# Designing a minibinder for a TfoX/Sxy family protein

The target is a TfoX/Sxy family protein from a Rhodobiaceae bacterium.

Target sequence: MSEGFQAYLEDLFAGVPGISFRRMFGGTGIFRDGVMIALVVSDVLYLKADDETAPRFEAEGKGPFFYSRKGKQVSLSYYEAPEALFEDTDTFRAWIDTATGVALAGQKDKRRKL

Starting binder: MKYTAEEIIEMARKFAEEELDPSPLIAIMLRDFVADLREAGDDEEKLKEVLLLWGDSPFADFSEEVLSQ

Modelled complex:
């Protein structure tokens, strides 16, 4: 992640308590109270999503992070942040809170299955 | 846990080689995964946490398999 983009995101997230950044998934993971809610790869911000929230990203023309496995595209549960997120504080907080809820629910489900 | 950190690391490299299509990003992801596993070391709870965290990555199937021991 470029220094300029990192500084921008640090300022953008500064009003959200419990945020930390660390190297993750070949990019930067953004954690809220120890739960990963976002991923930055190549200066693109992706937010944790699930089957219920993904249509909201798609309505904004945004899709998931893809990788290739055995010649096929496979998606991760991280969707590119809508441009409106960067333009308005209320919209930013709404998208971040949605991603937080998805991440918490996913963590609870994974730990219960173990 | 059934495996040591170094055993899990070797298995992860093999998974990446056999199951994932190579790219610069996958190589960097593997490096970061290996670093996390090494930092956890022989601490079983830390190893499980690393595997759970990487369950949202291209290594999801690998992590699930190891955790299902």
């Amino acid at each position: 992640m470029s220094e300029g983009f990192q500084a921008y995101l640090e300022d953008l997230f500064a009003g959200v308590p419990g945020i930390s950044f660390r190297r993750m998934f070949g990019g930067t993971g953004i954690f809220r109270d120890g739960v990963m809610i976002a991923l930055v790869v190549s200066d693109v911000l992706y937010l944790k999503a699930d089957d219920e929230t993904a249509p909201r990203f798609e309505a904004e023309g945004k899709g998931p992070f893809f990788y290739s496995r055995k010649g096929k595209q496979v998606s991760l549960s991280y969707y590119e942040a809508p441009e409106a997120l960067f333009e308005d504080t209320d919209t930013f907080r709404a998208w971040i809170d949605t991603a937080t809820g998805v991440a918490l629910a996913g963590q609870k489900d994974k730990r219960r299955k173990l | 846990m059934k495996y040591t950190a170094e055993e899990i690391i070797e298995m992860a490299r093999k998974f990446a080689e056999e199951e994932l299509d190579p790219s610069p990003l996958i190589a960097i992801m593997l490096r970061d995964f290996v670093a996390d596993l090494r930092e956890a070391g022989d601490d079983e709870e830390k190893l499980k946490e690393v595997l759970l965290l990487w369950g949202d990555s291209p290594f999801a199937d690998f992590s699930e398999e190891v955790l299902s021991q």

Every structure and every effect on binding described here is a computational prediction, not a measurement.

## Helix 2 and the flanking contacts

Once F15V/D36Q is in the binder, predicted affinity is lower than for the starting design, which remains the parent. In helix 1, F15 only grazes target R69, and valine finds no lasting contact. In helix 2, D36 forms a salt bridge with target R22, whereas glutamine hydrogen-bonds to the backbone of target R23. Losing the charge pair is a plausible cost, though this trial cannot separate it from the loss of the ring.

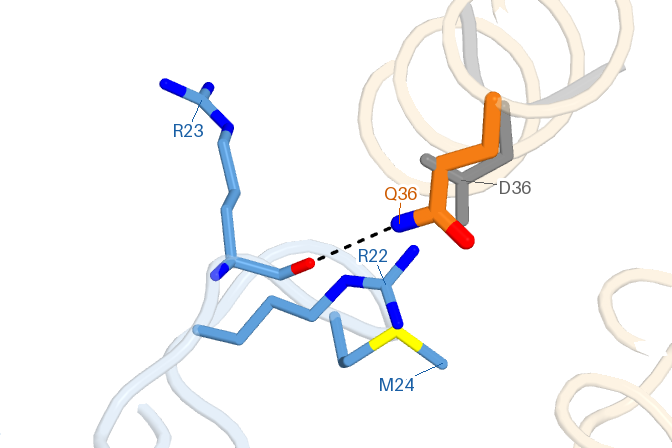
D36Q beside target R22, R23 and M24, with the old side chain in gray, the new one in orange and target residues in blue. Each close-up shows one of several predicted models, with close polar atoms joined by dashes; the description keeps to bonds found in a majority of the models.

The L25V/S57Y variant is predicted to bind far less tightly than the parent. Binder L25 normally rests against target F65, and S57, in the loop after helix 3, against target F25. The variant cannot be placed reliably on the target, so its contacts are unknown. Valine may be too short, or tyrosine too bulky for the serine's space.

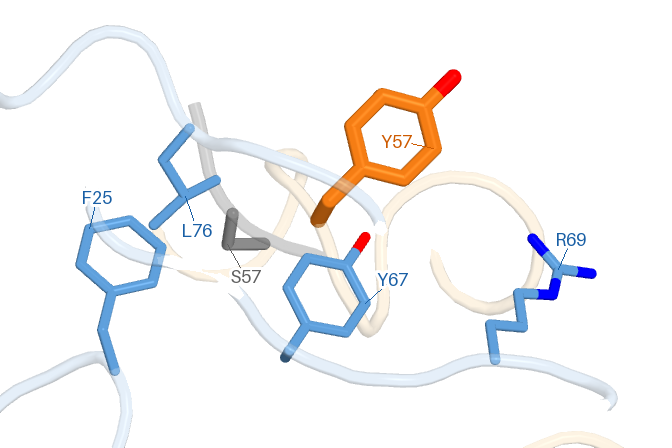
S57Y with target F25, Y67, R69 and L76.

Consider F15M/I28N. Relative to the parent, computed affinity is lowered. M15 has no persistent partner, and N28 only brushes target G26, where isoleucine sits closely. Binder E19 and I26 gain contacts, but D56 loses its packing against target F25 and its salt bridge to target K110. Those indirect losses may matter, as may any role F15 has in the binder's own fold.

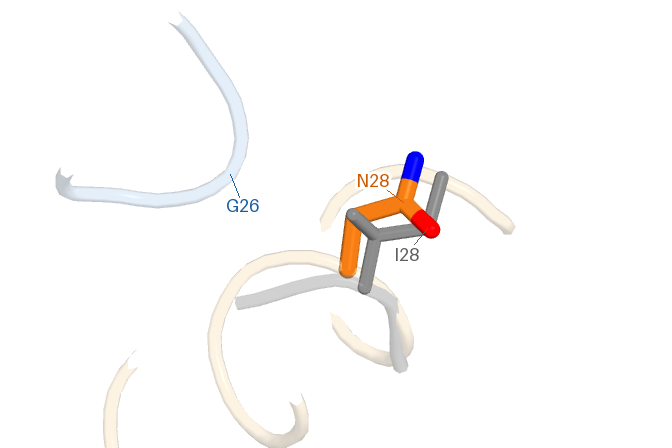
I28N next to target G26.

The E19F/L53E pair sharply reduces predicted affinity. In the parent, E19 in helix 1 pairs with target R69 and K70, while L53 in helix 3 lies against target M24, F31 and M36. No dependable pose emerges for the variant. Either mutation could be responsible: one removes an acid from a basic patch, and the other pushes an acid into a greasy one.

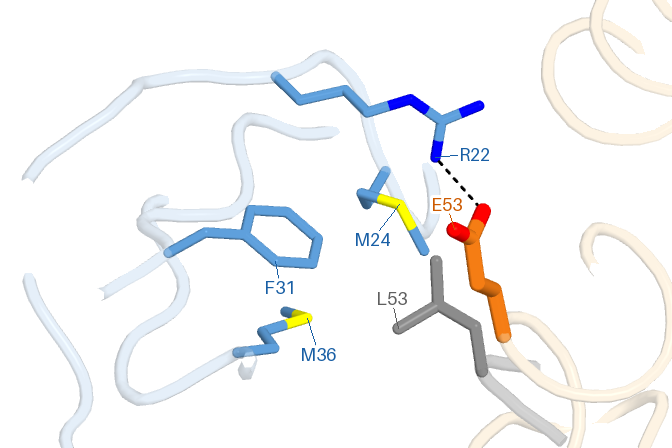
L53E among target R22, M24, F31 and M36.

## Around the target's G26 and Y67

The L25W variant, built from the same parent, is predicted to be the stronger binder and becomes the new parent. Leucine reaches only target F65. Tryptophan keeps that contact, spreads onto target G26, Y67 and L76, and hydrogen-bonds to the backbone of target F25. Here the gain belongs to a single mutation, probably because the indole offers both a broad nonpolar face and an NH donor.

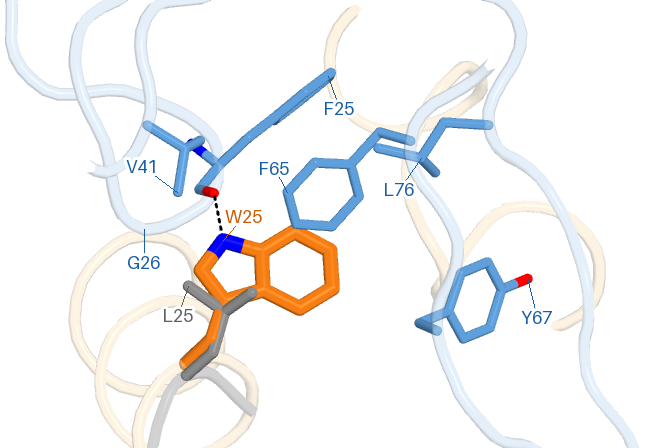
L25W with target F25, G26, V41, F65, Y67 and L76.

Under L20K/I28V, the modelled interface becomes much weaker. V28 still touches target G26, but K20, in the loop after helix 1, gives up the leucine's packing against target R69. Its neighbors slip too: E19 loses its salt bridge to target K70, and D21 its hydrogen bonding with target S68. I suspect the lysine, since it brings positive charge to an already basic stretch of the target, but it is not tested alone.

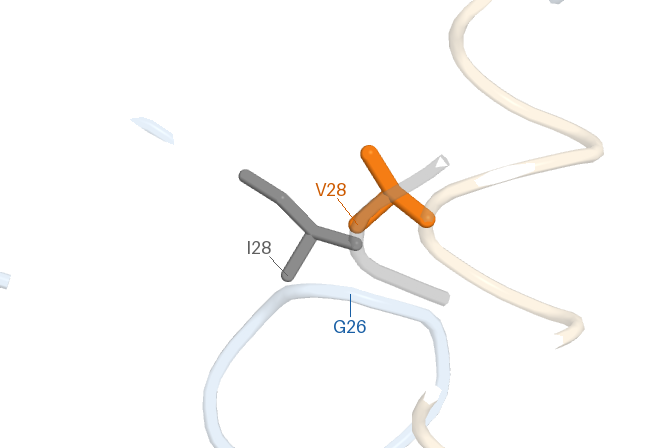
I28V next to target G26.

Once E19K/P58I is in the sequence, affinity is expected to be far lower. In the parent, E19 bridges to target R69 and K70, and the loop residue P58 nestles against target Y67 and L76. The variant's placement is too uncertain to read contacts from. Charge reversal could repel the target, and removing proline could loosen the loop.

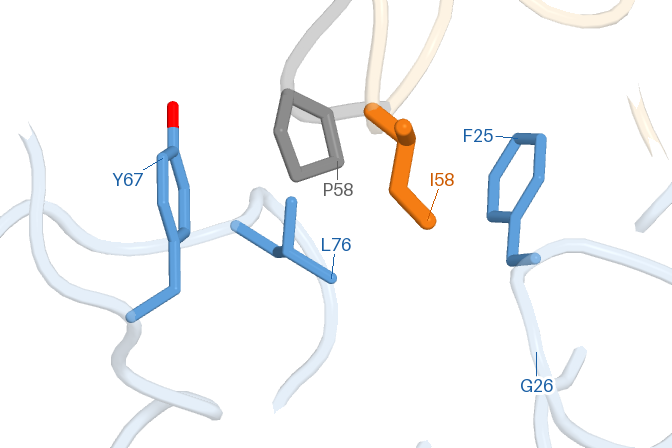
P58I, with the variant overlaid on the parent's pose, near target F25, G26, Y67 and L76.

Taken alone, W25I is predicted to bind less tightly than the parent. Isoleucine holds on to target G26 but loses F65, Y67, L76 and the hydrogen bond to the F25 backbone. Binder M29 picks up target F65, apparently without making up the difference. Hydrophobicity alone seems insufficient here, and the tryptophan stays.

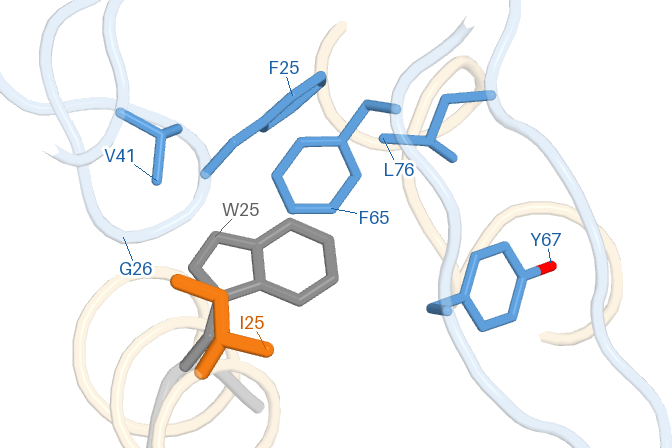
W25I with target F25, G26, V41, F65, Y67 and L76.

## Helix 3 and the following loop

Consider I28A/G55T. Predicted affinity is raised, and both mutations pass into the parent. Alanine retains only a light touch on target G26. At the end of helix 3, G55 reaches target K110 through a backbone hydrogen bond, while threonine both hydrogen-bonds to that lysine and packs against it. The added packing is an attractive explanation, although the alanine, which favors helices, may contribute too.

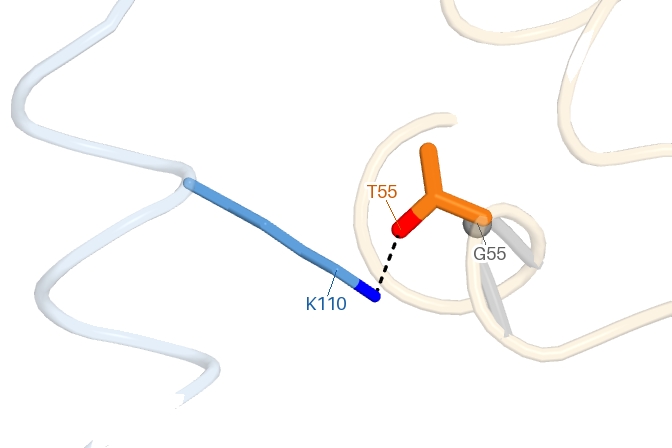
G55T beside target K110.

The E49D/P58L pair greatly reduces computed affinity. Binder D49 preserves the glutamate's salt bridge to target R111. L58 keeps target Y67 but loses L76, as binder W25 also parts from L76, and binder D21 loses its backbone pairing with target S68. This points toward the proline, whose rigid ring may hold the loop in register, though it is never mutated alone.

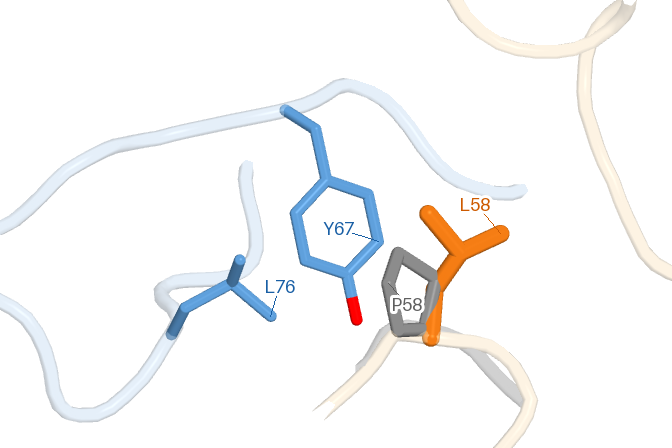
P58L with target Y67 and L76.

Built from the parent, L20A/L52R is predicted to be much the weaker binder. A20 leaves target R69 and merely skims S68. Binder L52 lies along target K110, R111 and L114, but arginine keeps only L114, and T55 stops packing against target K110. Leucine presumably uses the aliphatic stems of those basic side chains, whereas arginine would meet like charges. Both sites lose packing, so either could account for the drop.

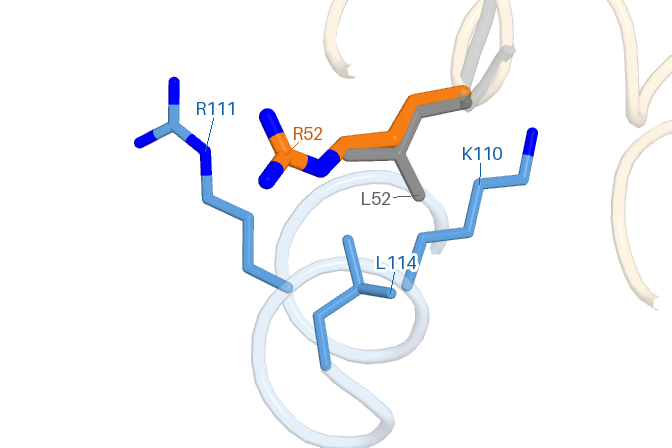
L52R with target K110, R111 and L114.

Under L53F, the predicted interface becomes far weaker. Leucine sits on target M24 and F31, and phenylalanine extends that footprint to F25 and M36. Binder D32 and D56 also find new contacts. However, D56 loses target F25 and its salt bridge to K110, and binder P58 comes away from target L76. The larger ring seems to fit at the expense of the following loop, so touching more of the target need not help.

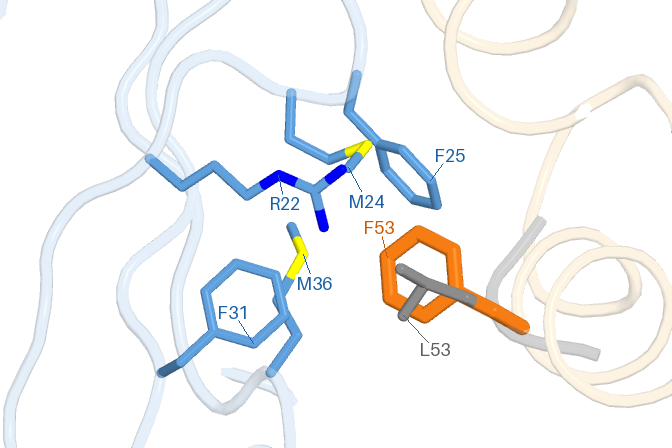
L53F among target R22, M24, F25, F31 and M36.

## The rim and the hydrophobic center

Once I26M/S63I is in the sequence, predicted affinity is higher, and this variant becomes the parent. Binder I26 has no consistent partner, whereas methionine reaches target Y67, and binder A28 now settles against target G26. Position 63, in helix 4, makes no stable contact as either residue. The flexible methionine meeting an aromatic ring is the visible explanation, but I63 could act through the fold.

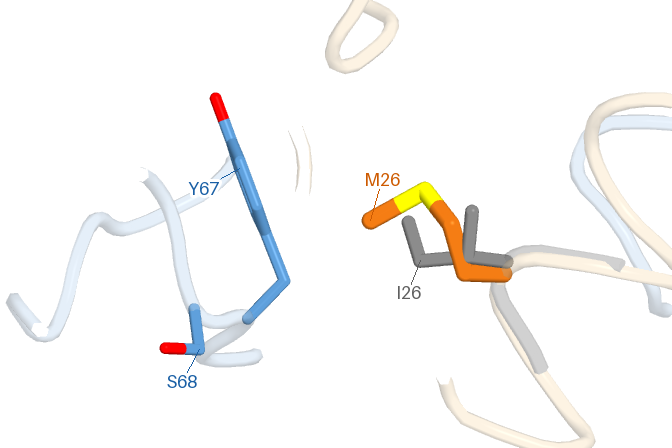
I26M beside target Y67 and S68.

Taken alone, E39A is predicted to bind about as tightly as the parent, and it is not kept. Neither glutamate nor alanine at this helix 2 position holds a contact with the target, which fits the lack of effect.

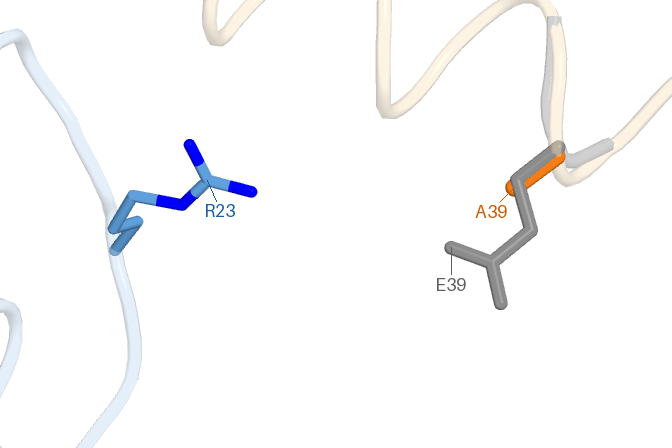
E39A near target R23.

Consider E49F/W54D. Modelled affinity is greatly lowered. F49 forfeits the salt bridge to target R111 and finds no replacement. Binder W54 covers target M24 and F25, while aspartate retains only F25. Binder W25 and D32 gain some packing, but A28, L52 and D56 lose some. The pair exchanges an acid for a ring beside a basic residue, and a ring for an acid on a nonpolar patch, so both may be costly.

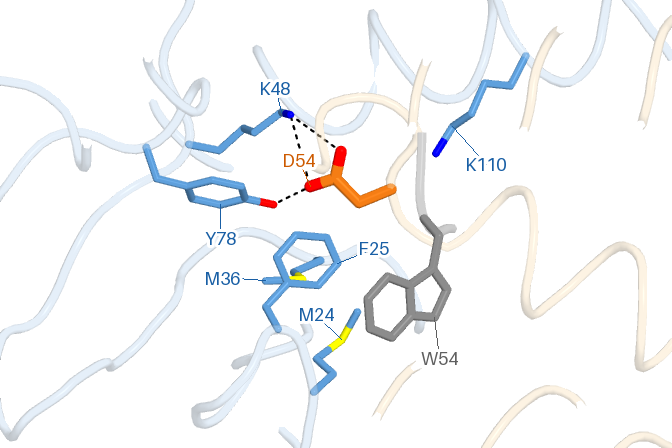
W54D with target M24, F25, M36, K48, Y78 and K110.

The E39Q mutation is essentially neutral for predicted affinity, and the parent stands. Glutamine, like glutamate and alanine, has no lasting target contact, so the charge here appears dispensable.

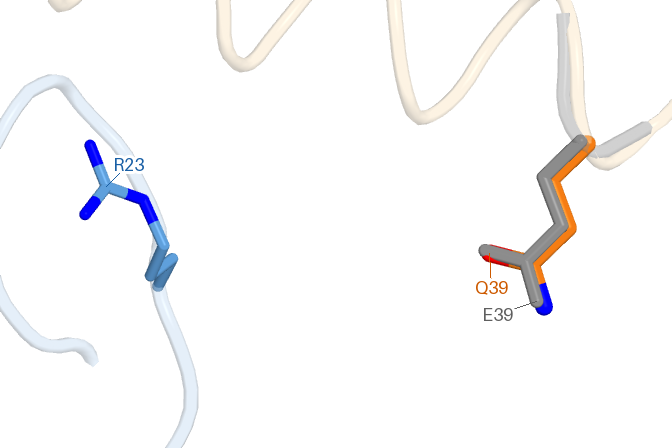
E39Q near target R23.

## The whole interface

The best design carries L25W/I26M/I28A/G55T/S63I. It is predicted to bind far better than the starting design, with a confidently modelled interface.

Final binder: MKYTAEEIIEMARKFAEEELDPSPWMAAMLRDFVADLREAGDDEEKLKEVLLLWTDSPFADFIEEVLSQ

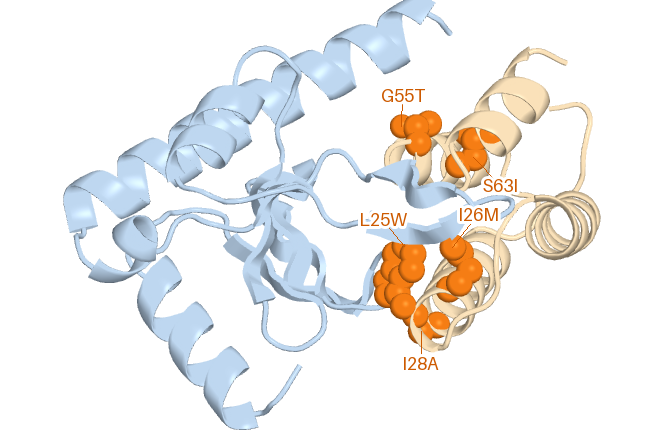
The final complex, with the target in pale blue, the binder in pale orange and side chains that differ from the start as orange spheres.

The predictions favor a closely fitted hydrophobic center bordered by acids. The clearest preference is tryptophan at binder position 25, spanning target F65, Y67 and L76 and hydrogen-bonding to the F25 backbone. Binder L53 and W54 cover the patch around target M24, with leucine strongly preferred to phenylalanine at 53. Paired mutations give less direct support to methionine at 26, alanine at 28, threonine at 55, proline at 58, and leucines at 20 and 52 against the target's basic side chains.

Around that center, the favored design pairs binder E19 with target R69 and K70, D36 with target R22, E49 with target R111, and D56 with target K48 and K110, while binder D21 hydrogen-bonds to target S68. Position 39 tolerates alanine or glutamine. The predictions argue, mostly from paired mutations, against positive charge at 19, 20 or 52, acids at 53 or 54, a bulky residue at 57, and replacing the proline at 58.